The nanobody covers a mixed surface of its target, a DUF600 domain-containing protein from Oceanospirillales. Helical segments supply acidic, polar and sulfur-containing side chains, neighboring strands add nonpolar and aromatic ones, and loops complete the edge. Residues in both proteins are numbered sequentially along the chains shown, so nanobody numbers do not follow an antibody numbering scheme.

Target sequence: MNYSKDELMQCICESMADSLPSNWQSAYMQASISGNELDANFRYTDSETETEKPFQPDNCIAPMNAAKELQALMKAEGNTWNTVTVRITSDGKFEVFTQ

Starting nanobody sequence: EVQLQESGGGLVQAGGSLRLSCAASGSRFGLKAMGWYRQAPGKQREVVAVILSSGSTKYVDSVKGRFTISRDNAKNTVYLQMNSLKPEDTAVYYCNVYSLFRGEPLEWGKGTLVTVSS

Here is the predicted structure of the unmutated complex.
């Protein structure tokens, strides 16, 4: 089943949100995708200390696969990038940045 | 402890309108995909509409142009505006938390009955 860009981003957001501790205010996944190599870094901002800390989704494969599918879909539309950052905030908003 | 509570069902004549509401309790509502399903007598429960955290929507073909799903993240509520109702829209309508990753609903409300008379 092929997903739209918004659906792929929803999958990424769900994977992060389900794995975050209760004391977070923002979080992001930054994924670099070159050929078949994918490198992803997950970090969040602690709402009490306001410091950035690493975290790992319980199923990190799902958001990484979604990022690969997103890259392929956007490339087919003429939008080529190697790095995507998906950022979420505890108030329920998200942003996507590509480079 | 997450609960979904539908309201707004009832009896309406064909051509009429109803607005269903689904109040959600729980955190992170704005990050959840939400959906409406319906089950007509003798039929399987079917998807009606899905709304993503982005606000993007999908509808089953039979309701396109007549139904509108929307959400209010400040009120933790999802809505289904149903216009130009037909007798074949008669069903119990359920709201749910929908998982795109699993391709299935995760949490269900108790349902609200919509009856459309000819």

On the target, the helical part of this surface includes Asp6, Glu7, Gln10, Cys11, Cys13, Glu14, Met16, Ala17 and Asp18. Ile88, Thr89, Gly92 and Phe94 lie in strands, while Tyr3, Ser22, Trp24 and Ser90 lie in loops. In the starting model, the nanobody's first two binding loops (CDR1 and CDR2) covered most of this area, and its third (CDR3) reached Tyr3, Cys11 and Ala62.

The structures were modelled, and whether each mutation helped or hurt binding was likewise a computed prediction that no experiment has confirmed. In each round, mutations were made in the best design so far, called the reference, and were kept only if the variant was predicted to bind better.

### Round 1: Lys32→Leu/Ser54→Asp

For the Lys32→Leu/Ser54→Asp variant, binding was expected to be weaker than the reference's, so the starting design remained the reference. In that design, CDR1 Lys32 formed a salt bridge with target Asp18, and CDR2 Ser54 packed against target Phe94. The variant's binding mode was not predicted reliably, so its new contacts are unknown. Leucine cannot replace the lysine's charge, which may have contributed, but the two mutations were not separated.

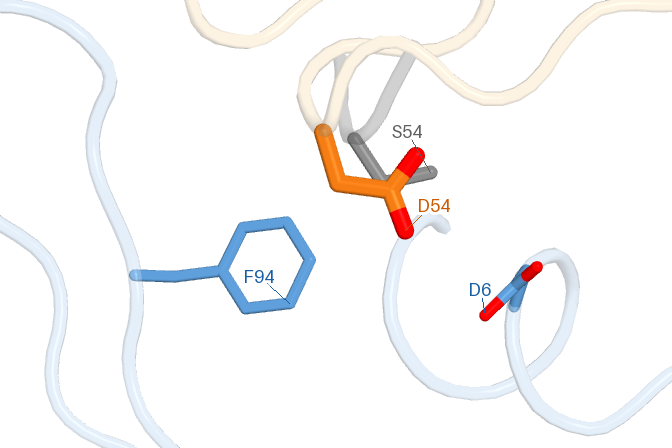
Close-up of binder Ser54→Asp, with the old side chain in gray, the new one in orange, and target Asp6 and Phe94 in blue. Each close-up shows one of several predicted models, with close polar atoms joined by dashes; some don't hold up in repeat predictions, and the text doesn't count them.

### Round 2: Lys32→Arg/Ser54→Thr

Lys32→Arg/Ser54→Thr yielded a binder predicted to grip the target more firmly than the reference, and both mutations were carried forward. Arg32 kept the salt bridge with target Asp18 and added packing against Ala17. Thr54 still met target Phe94 and now also touched Asp6. Elsewhere, binder Ser27 gained contacts with target Ser22 and Trp24, while Arg28 and Leu31 each lost some. The preserved positive charge and slightly larger residue 54 plausibly helped, though their shares cannot be divided.

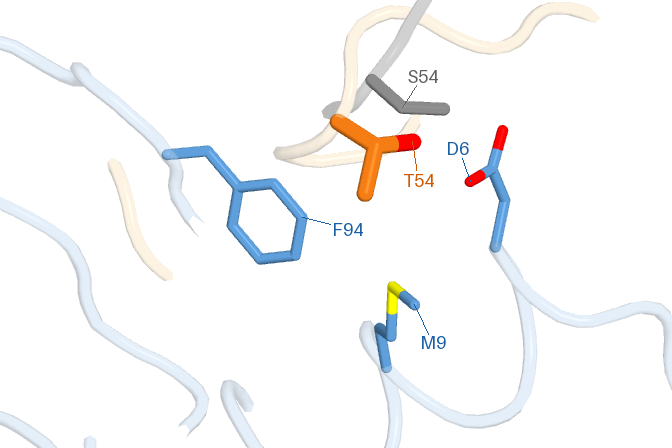
Close-up of binder Ser54→Thr, with target Asp6, Met9 and Phe94.

### Round 3: Arg28→Met/Arg32→Leu

Introducing Arg28→Met/Arg32→Leu gave a predicted decline in binding, and the reference stood. Its Arg28 side chain had hydrogen-bonded to the backbone of target Ala17 and Leu20, while Arg32 held Asp18. Met28 kept only packing, against Ala17 and Trp24, and Leu32 did little more than graze Gln10. Ser27 also lost its contacts with target Ser22 and Trp24. The likely cost was the loss of polar and charged contacts that neither nonpolar side chain could replace.

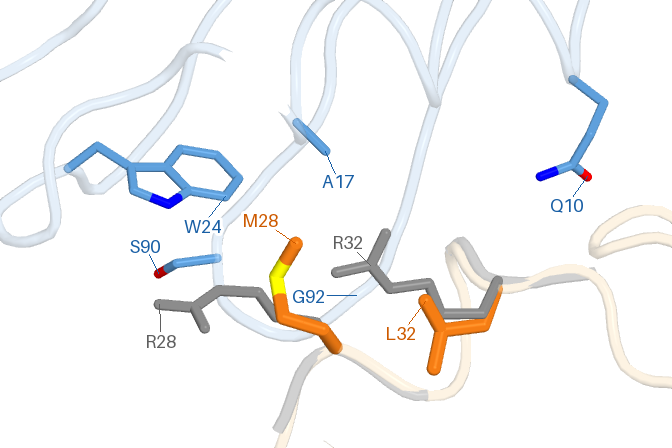
Close-up of binder Arg28→Met/Arg32→Leu, the earlier binder laid onto the new pose, with target Gln10, Ala17, Trp24, Ser90 and Gly92.

### Round 4: Arg28→Ile/Leu31→Phe

With Arg28→Ile/Leu31→Phe in place, predicted binding dropped, and neither mutation was kept. Phe31 retained the backbone hydrogen bond to target Gln10 and much of leucine's packing, exchanging contact with Met16 for contact with Gly92. Ile28, by contrast, made only a marginal approach to Asp18, and the arginine's hydrogen bonds to the target backbone were gone. Ser27 again lost its contacts. The missing arginine is a plausible cause, but the effect of Phe31 alone remains unknown.

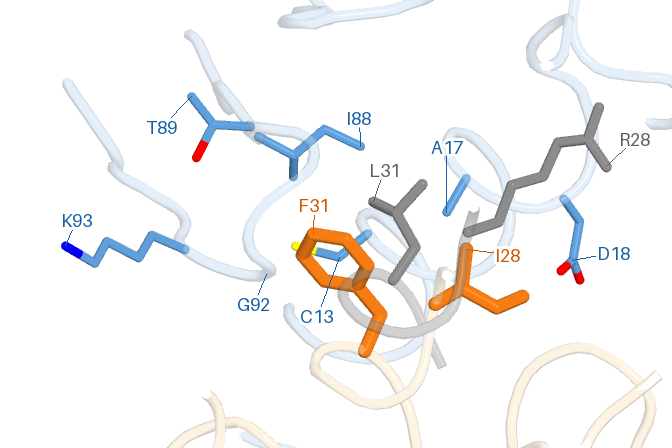
Close-up of binder Arg28→Ile/Leu31→Phe, with target Cys13, Ala17, Asp18, Ile88, Thr89, Gly92 and Lys93.

### Round 5: Leu52→Tyr

For the Leu52→Tyr variant, binding was expected to be weaker than the reference's, which therefore stayed in place. Leu52, in CDR2, had packed against target Asp6, Glu7 and Gln10. Tyr52 kept the last two contacts and added a hydrogen bond to Glu7, but lost Asp6. Ser27's contacts with Ser22 and Trp24 disappeared as well. The larger, more polar tyrosine may have fitted less well where leucine had sat, and its added hydrogen bond evidently did not compensate.

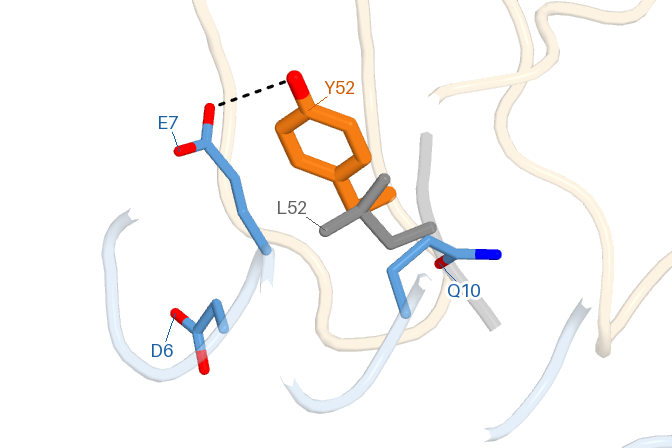
Close-up of binder Leu52→Tyr, with target Asp6, Glu7 and Gln10.

### Round 6: Leu31→Arg

Leu31→Arg yielded a binder predicted to grip the target far less firmly than the reference, and it was dropped. In the reference, Leu31 packed against target Cys13, Met16, Ala17, Trp24 and Ile88, while its backbone hydrogen-bonded to Gln10. No dependable placement was predicted for the variant, so contacts made by Arg31 cannot be described. A plausible reason for the large loss is that a charged side chain was poorly suited to these mostly nonpolar surroundings.

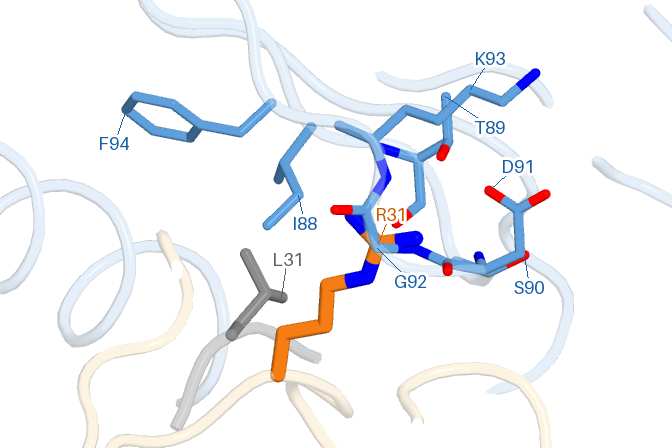
Close-up of binder Leu31→Arg, the variant laid onto the earlier design's pose, with target Ile88, Thr89, Ser90, Asp91, Gly92, Lys93 and Phe94.

### Round 7: Leu31→Ser/Ser56→Gly

Introducing Leu31→Ser/Ser56→Gly gave a large predicted decline in binding, leaving the reference as it was. Leu31 had filled the nonpolar patch described above, and CDR2 Ser56 had packed against and hydrogen-bonded to target Asp6. The variant's interface could not be modelled with confidence. Serine is small and polar, so it would be expected to fill leucine's place poorly, and glycine has no side chain with which to reach Asp6. The round does not show which change mattered more.

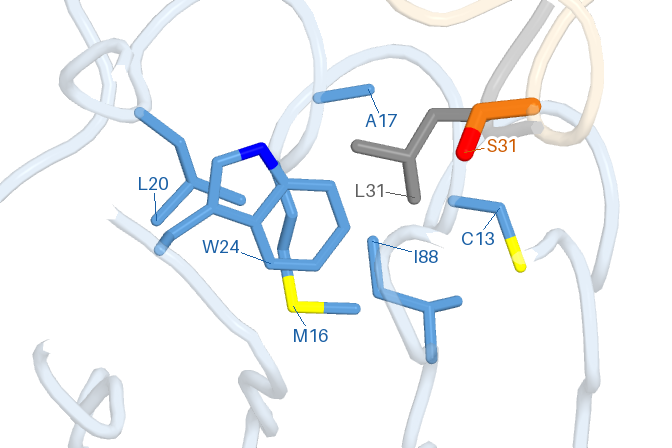
Close-up of binder Leu31→Ser, with target Cys13, Met16, Ala17, Leu20, Trp24 and Ile88.

### Round 8: Leu52→His

With Leu52→His in place, predicted binding dropped sharply, and the leucine was retained. Leu52's packing against target Asp6, Glu7 and Gln10 was the contact at stake. The modelling did not settle on a position for this variant, so it is unclear what His52 would touch. Histidine is more polar than leucine, which may have weakened the packing, but no modelled contacts are available to test that idea.

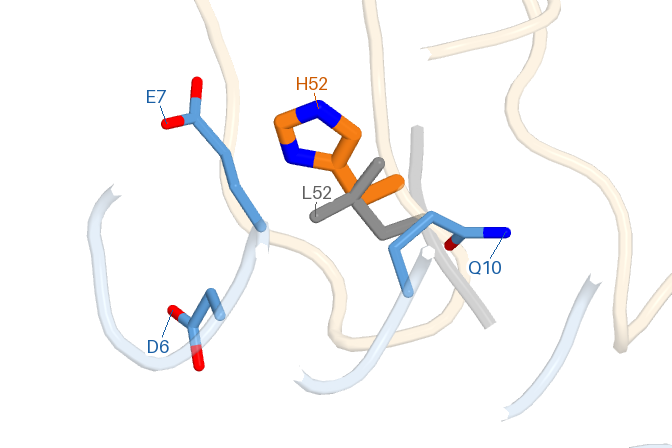
Close-up of binder Leu52→His, with target Asp6, Glu7 and Gln10.

### Round 9: Ser53→His

For the Ser53→His variant, binding was expected to be weaker than the reference's, and serine stayed. Ser53, in CDR2, hydrogen-bonded to target Gln10 through both its backbone and its side chain. His53 kept both bonds and added packing against Gln10, Cys13 and Phe94. Arg28 and Leu31 also gained contacts, whereas Ser27 lost those with Ser22 and Trp24. The local contacts therefore do not explain the result. Histidine's greater bulk may have carried a cost that they do not show.

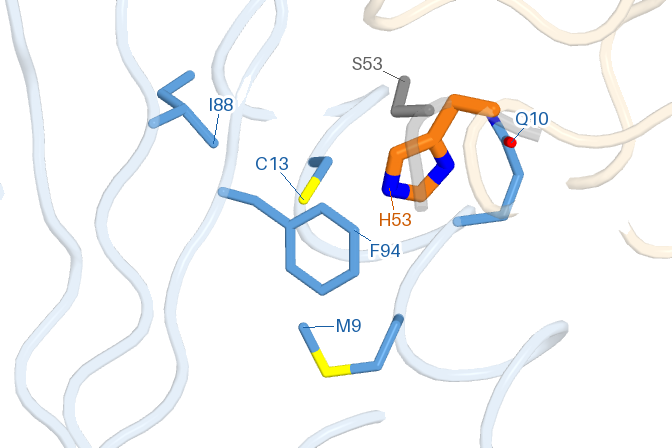
Close-up of binder Ser53→His, with target Met9, Gln10, Cys13, Ile88 and Phe94.

### Round 10: Ala33→Ser

Ala33→Ser yielded a binder predicted to grip the target less firmly than the reference, so alanine remained. In CDR1, Ala33 had packed against target Gln10. Ser33 gave up that contact for a hydrogen bond to Glu14. There were further gains at Arg28, Leu31 and Phe101, but Ser27's contacts were lost. Serine's added polarity may have made it less suited to this spot, although the contact changes were mixed and do not settle the matter.

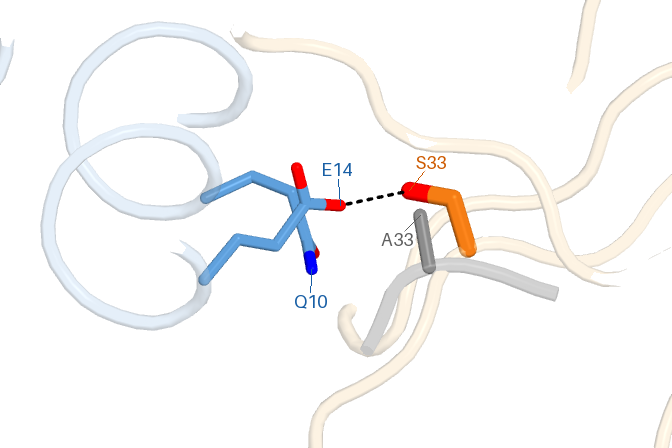
Close-up of binder Ala33→Ser, with target Gln10 and Glu14.

### Round 11: Leu31→Glu

Introducing Leu31→Glu gave a large predicted decline in binding, and the reference was unchanged. The mutation replaced the leucine that packed against target Cys13, Met16, Ala17, Trp24 and Ile88. No trustworthy arrangement emerged for the variant, leaving Glu31's own contacts undefined. As a negatively charged side chain, glutamate would be expected to suit this mostly nonpolar patch poorly.

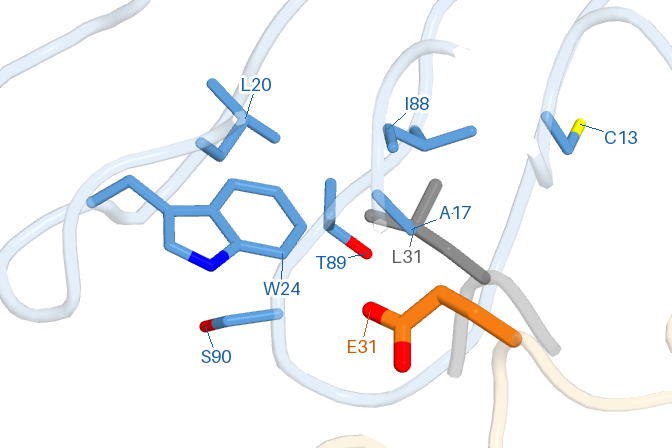
Close-up of binder Leu31→Glu, with target Cys13, Ala17, Leu20, Trp24, Ile88, Thr89 and Ser90.

### Round 12: Ser27→Glu/Leu52→Ser

With Ser27→Glu/Leu52→Ser in place, predicted binding dropped sharply, and both mutations were discarded. Ser27 had packed against target Ser22, hydrogen-bonded to its backbone through the side chain, and used its own backbone to reach Trp24. Leu52 had covered Asp6, Glu7 and Gln10. The variant's position on the target was left unresolved. Serine offers much less nonpolar surface than leucine, a likely handicap at residue 52, but the contribution of Glu27 cannot be separated.

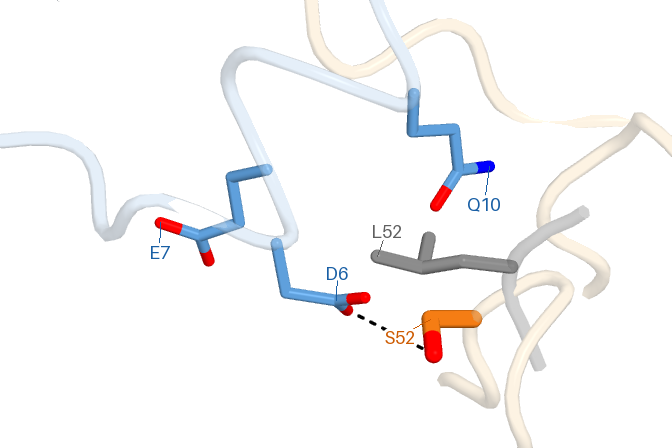
Close-up of binder Leu52→Ser, with target Asp6, Glu7 and Gln10.

### Round 13: Arg32→Asp

For the Arg32→Asp variant, binding was expected to be weaker than the reference's, and arginine was retained. Arg32 had packed against target Ala17 and formed a salt bridge with Asp18. Asp32 made only slight contact with Gln10. Binder Arg28 picked up a salt bridge with Asp18, but Ser27's contacts disappeared. Placing a negative charge near the target's acidic Asp18 was probably unfavorable, and the new Arg28 salt bridge was not enough to offset the overall loss.

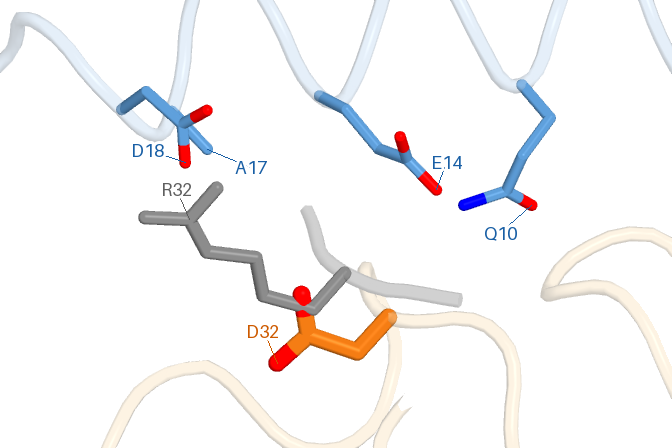
Close-up of binder Arg32→Asp, with target Gln10, Glu14, Ala17 and Asp18.

### Round 14: Arg32→Trp/Leu52→Ile

Arg32→Trp/Leu52→Ile yielded a binder predicted to grip the target less firmly than the reference, and neither mutation was kept. Ile52 preserved leucine's packing against target Asp6, Glu7 and Gln10. Trp32 lay against Glu14 and Asp18 but could not form the arginine's salt bridge. Binder Arg102 formed one with Asp18 instead, while Ser27 lost its contacts. The loss of charge at residue 32 is a reasonable suspect, though Ile52 was not tested alone.

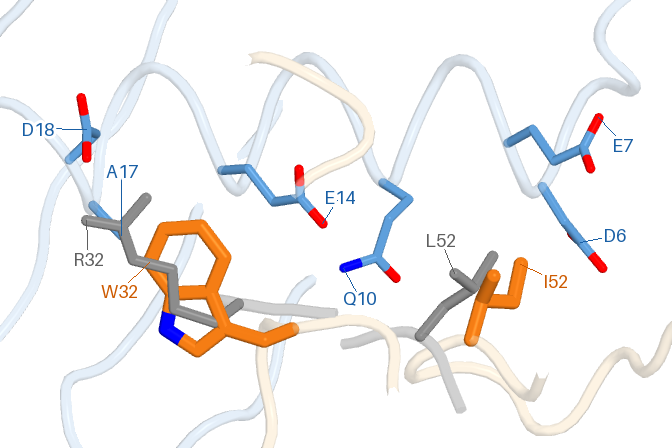
Close-up of binder Arg32→Trp/Leu52→Ile, with target Asp6, Glu7, Gln10, Glu14, Ala17 and Asp18.

### Round 15: Gly30→Ser

Introducing Gly30→Ser gave a predicted improvement in binding, and the mutation was added to the reference. Gly30, in CDR1, had made only minor contact with target Ile88. The Ser30 side chain hydrogen-bonded to the backbone of Thr89 and Ser90. Ser56 lost its hydrogen bond to Asp6 in this model, yet the overall prediction still favored the variant. The likely benefit was a small polar side chain where glycine had none.

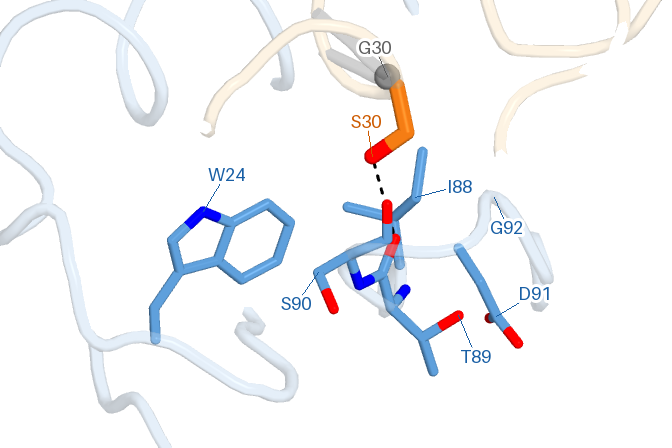
Close-up of binder Gly30→Ser, with target Trp24, Ile88, Thr89, Ser90, Asp91 and Gly92.

### Round 16: Gly103→Arg

With Gly103→Arg in place, predicted binding rose, and this mutation joined the earlier ones in the reference. Gly103, in CDR3, had made no consistent contact with the target. Arg103 both packed against and hydrogen-bonded to target Tyr3, and nearby Phe101 gained contact with Ser15. A long, polar side chain probably helped by engaging Tyr3 from a position that had previously contributed little.

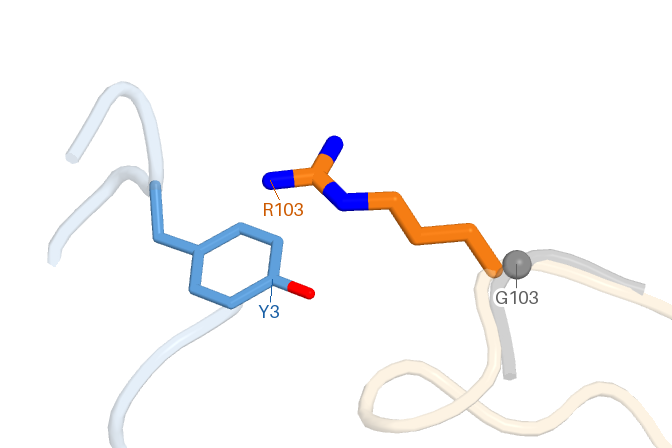
Close-up of binder Gly103→Arg, with target Tyr3.

### Round 17: Phe101→Arg

For the Phe101→Arg variant, binding was expected to be far weaker than the reference's, and phenylalanine stayed. Phe101, in CDR3, had packed against target Cys11, Glu14, Ser15 and Ala62. Arg101 replaced that packing with salt bridges to Glu14 and Asp18, and Ser27's contacts were lost. The new charge pairs apparently did not make up for the missing aromatic side chain.

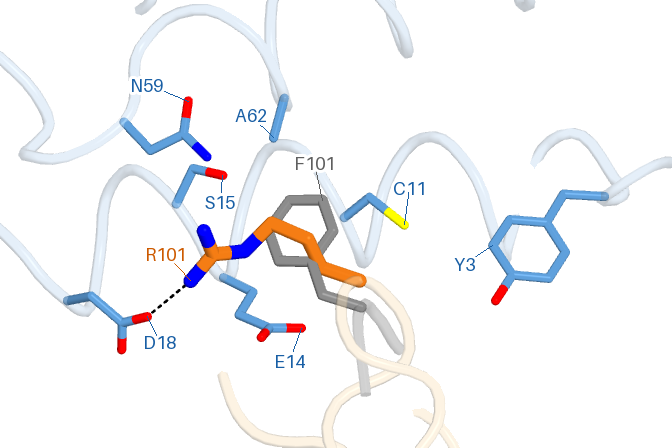
Close-up of binder Phe101→Arg, with target Tyr3, Cys11, Glu14, Ser15, Asp18, Asn59 and Ala62.

### Round 18: Ser53→Gly

Ser53→Gly yielded a binder predicted to grip the target far less firmly than the reference, so serine was kept. Gly53 retained the backbone hydrogen bond to target Gln10 but lost the one made by the serine side chain. Arg28 and Phe101 each gained a hydrogen bond to the target, while Ser27 lost its contacts. The missing side-chain bond offers a partial explanation, and glycine's greater flexibility may have added to the loss.

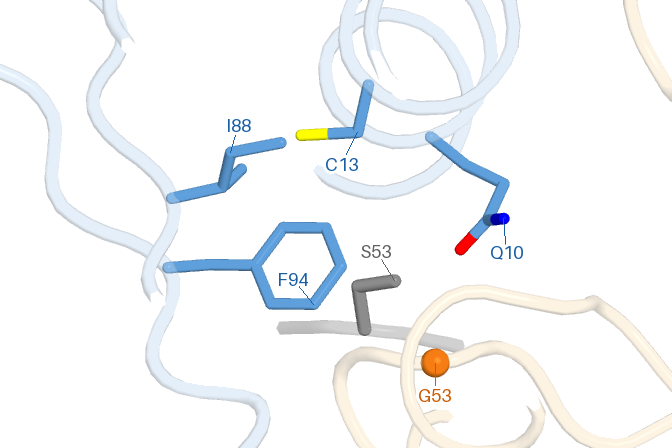
Close-up of binder Ser53→Gly, with target Gln10, Cys13, Ile88 and Phe94.

### Final design

The best design overall was the reference from round 16, which carried Gly30→Ser, Lys32→Arg, Ser54→Thr and Gly103→Arg. It was predicted to bind far better than the starting nanobody.

Final nanobody sequence: EVQLQESGGGLVQAGGSLRLSCAASGSRFSLRAMGWYRQAPGKQREVVAVILSTGSTKYVDSVKGRFTISRDNAKNTVYLQMNSLKPEDTAVYYCNVYSLFRREPLEWGKGTLVTVSS

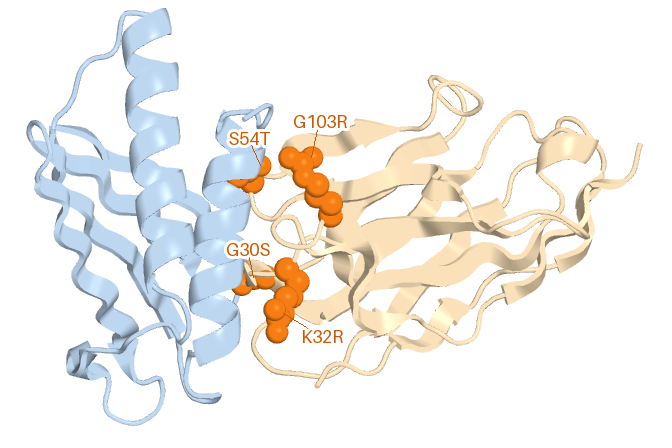
The whole final complex, with the target in pale blue, the binder in pale orange, and the side chains that differ from the start as orange spheres.

### What this target wants from a binder

The predictions favor a nonpolar anchor at binder residue 31, set against target Cys13, Met16, Ala17, Trp24 and Ile88. Leucine served best there. Arginine and glutamate were each predicted to be much worse, as was serine alongside a second mutation. Phenylalanine kept most of the contacts but was tried only with the loss of Arg28.

Residue 52 also favors leucine, against Asp6, Glu7 and Gln10. Tyrosine and histidine lost ground, whereas isoleucine preserved the contacts but was never judged alone. In CDR3, Phe101 is best left aromatic, since salt bridges did not replace its packing.

Near target Asp18, the predictions favor a positive charge at residue 32. Aspartate was worse on its own, and leucine and tryptophan appeared only in losing combinations. Arg28 also looks worth keeping for its hydrogen bonds to the target backbone, though its replacements were always paired with other changes.

Small residues suit several positions. Ser53 outperformed both histidine and glycine, and Ala33 outperformed serine. Ser30 gained hydrogen bonds to the Thr89 and Ser90 backbone, while Arg103 added contact with Tyr3. Thr54 belonged to a successful pair, so its own share is uncertain.

Finally, Ser27's contacts with Ser22 and Trp24 vanished in every weaker variant of the later references that could be modelled with confidence. Whether this was a cause or a symptom is unclear, but the predictions favor preserving those contacts. They advise against placing charge in the leucine patch, removing it beside Asp18, or counting a new hydrogen bond or salt bridge as a gain without weighing the packing it replaces.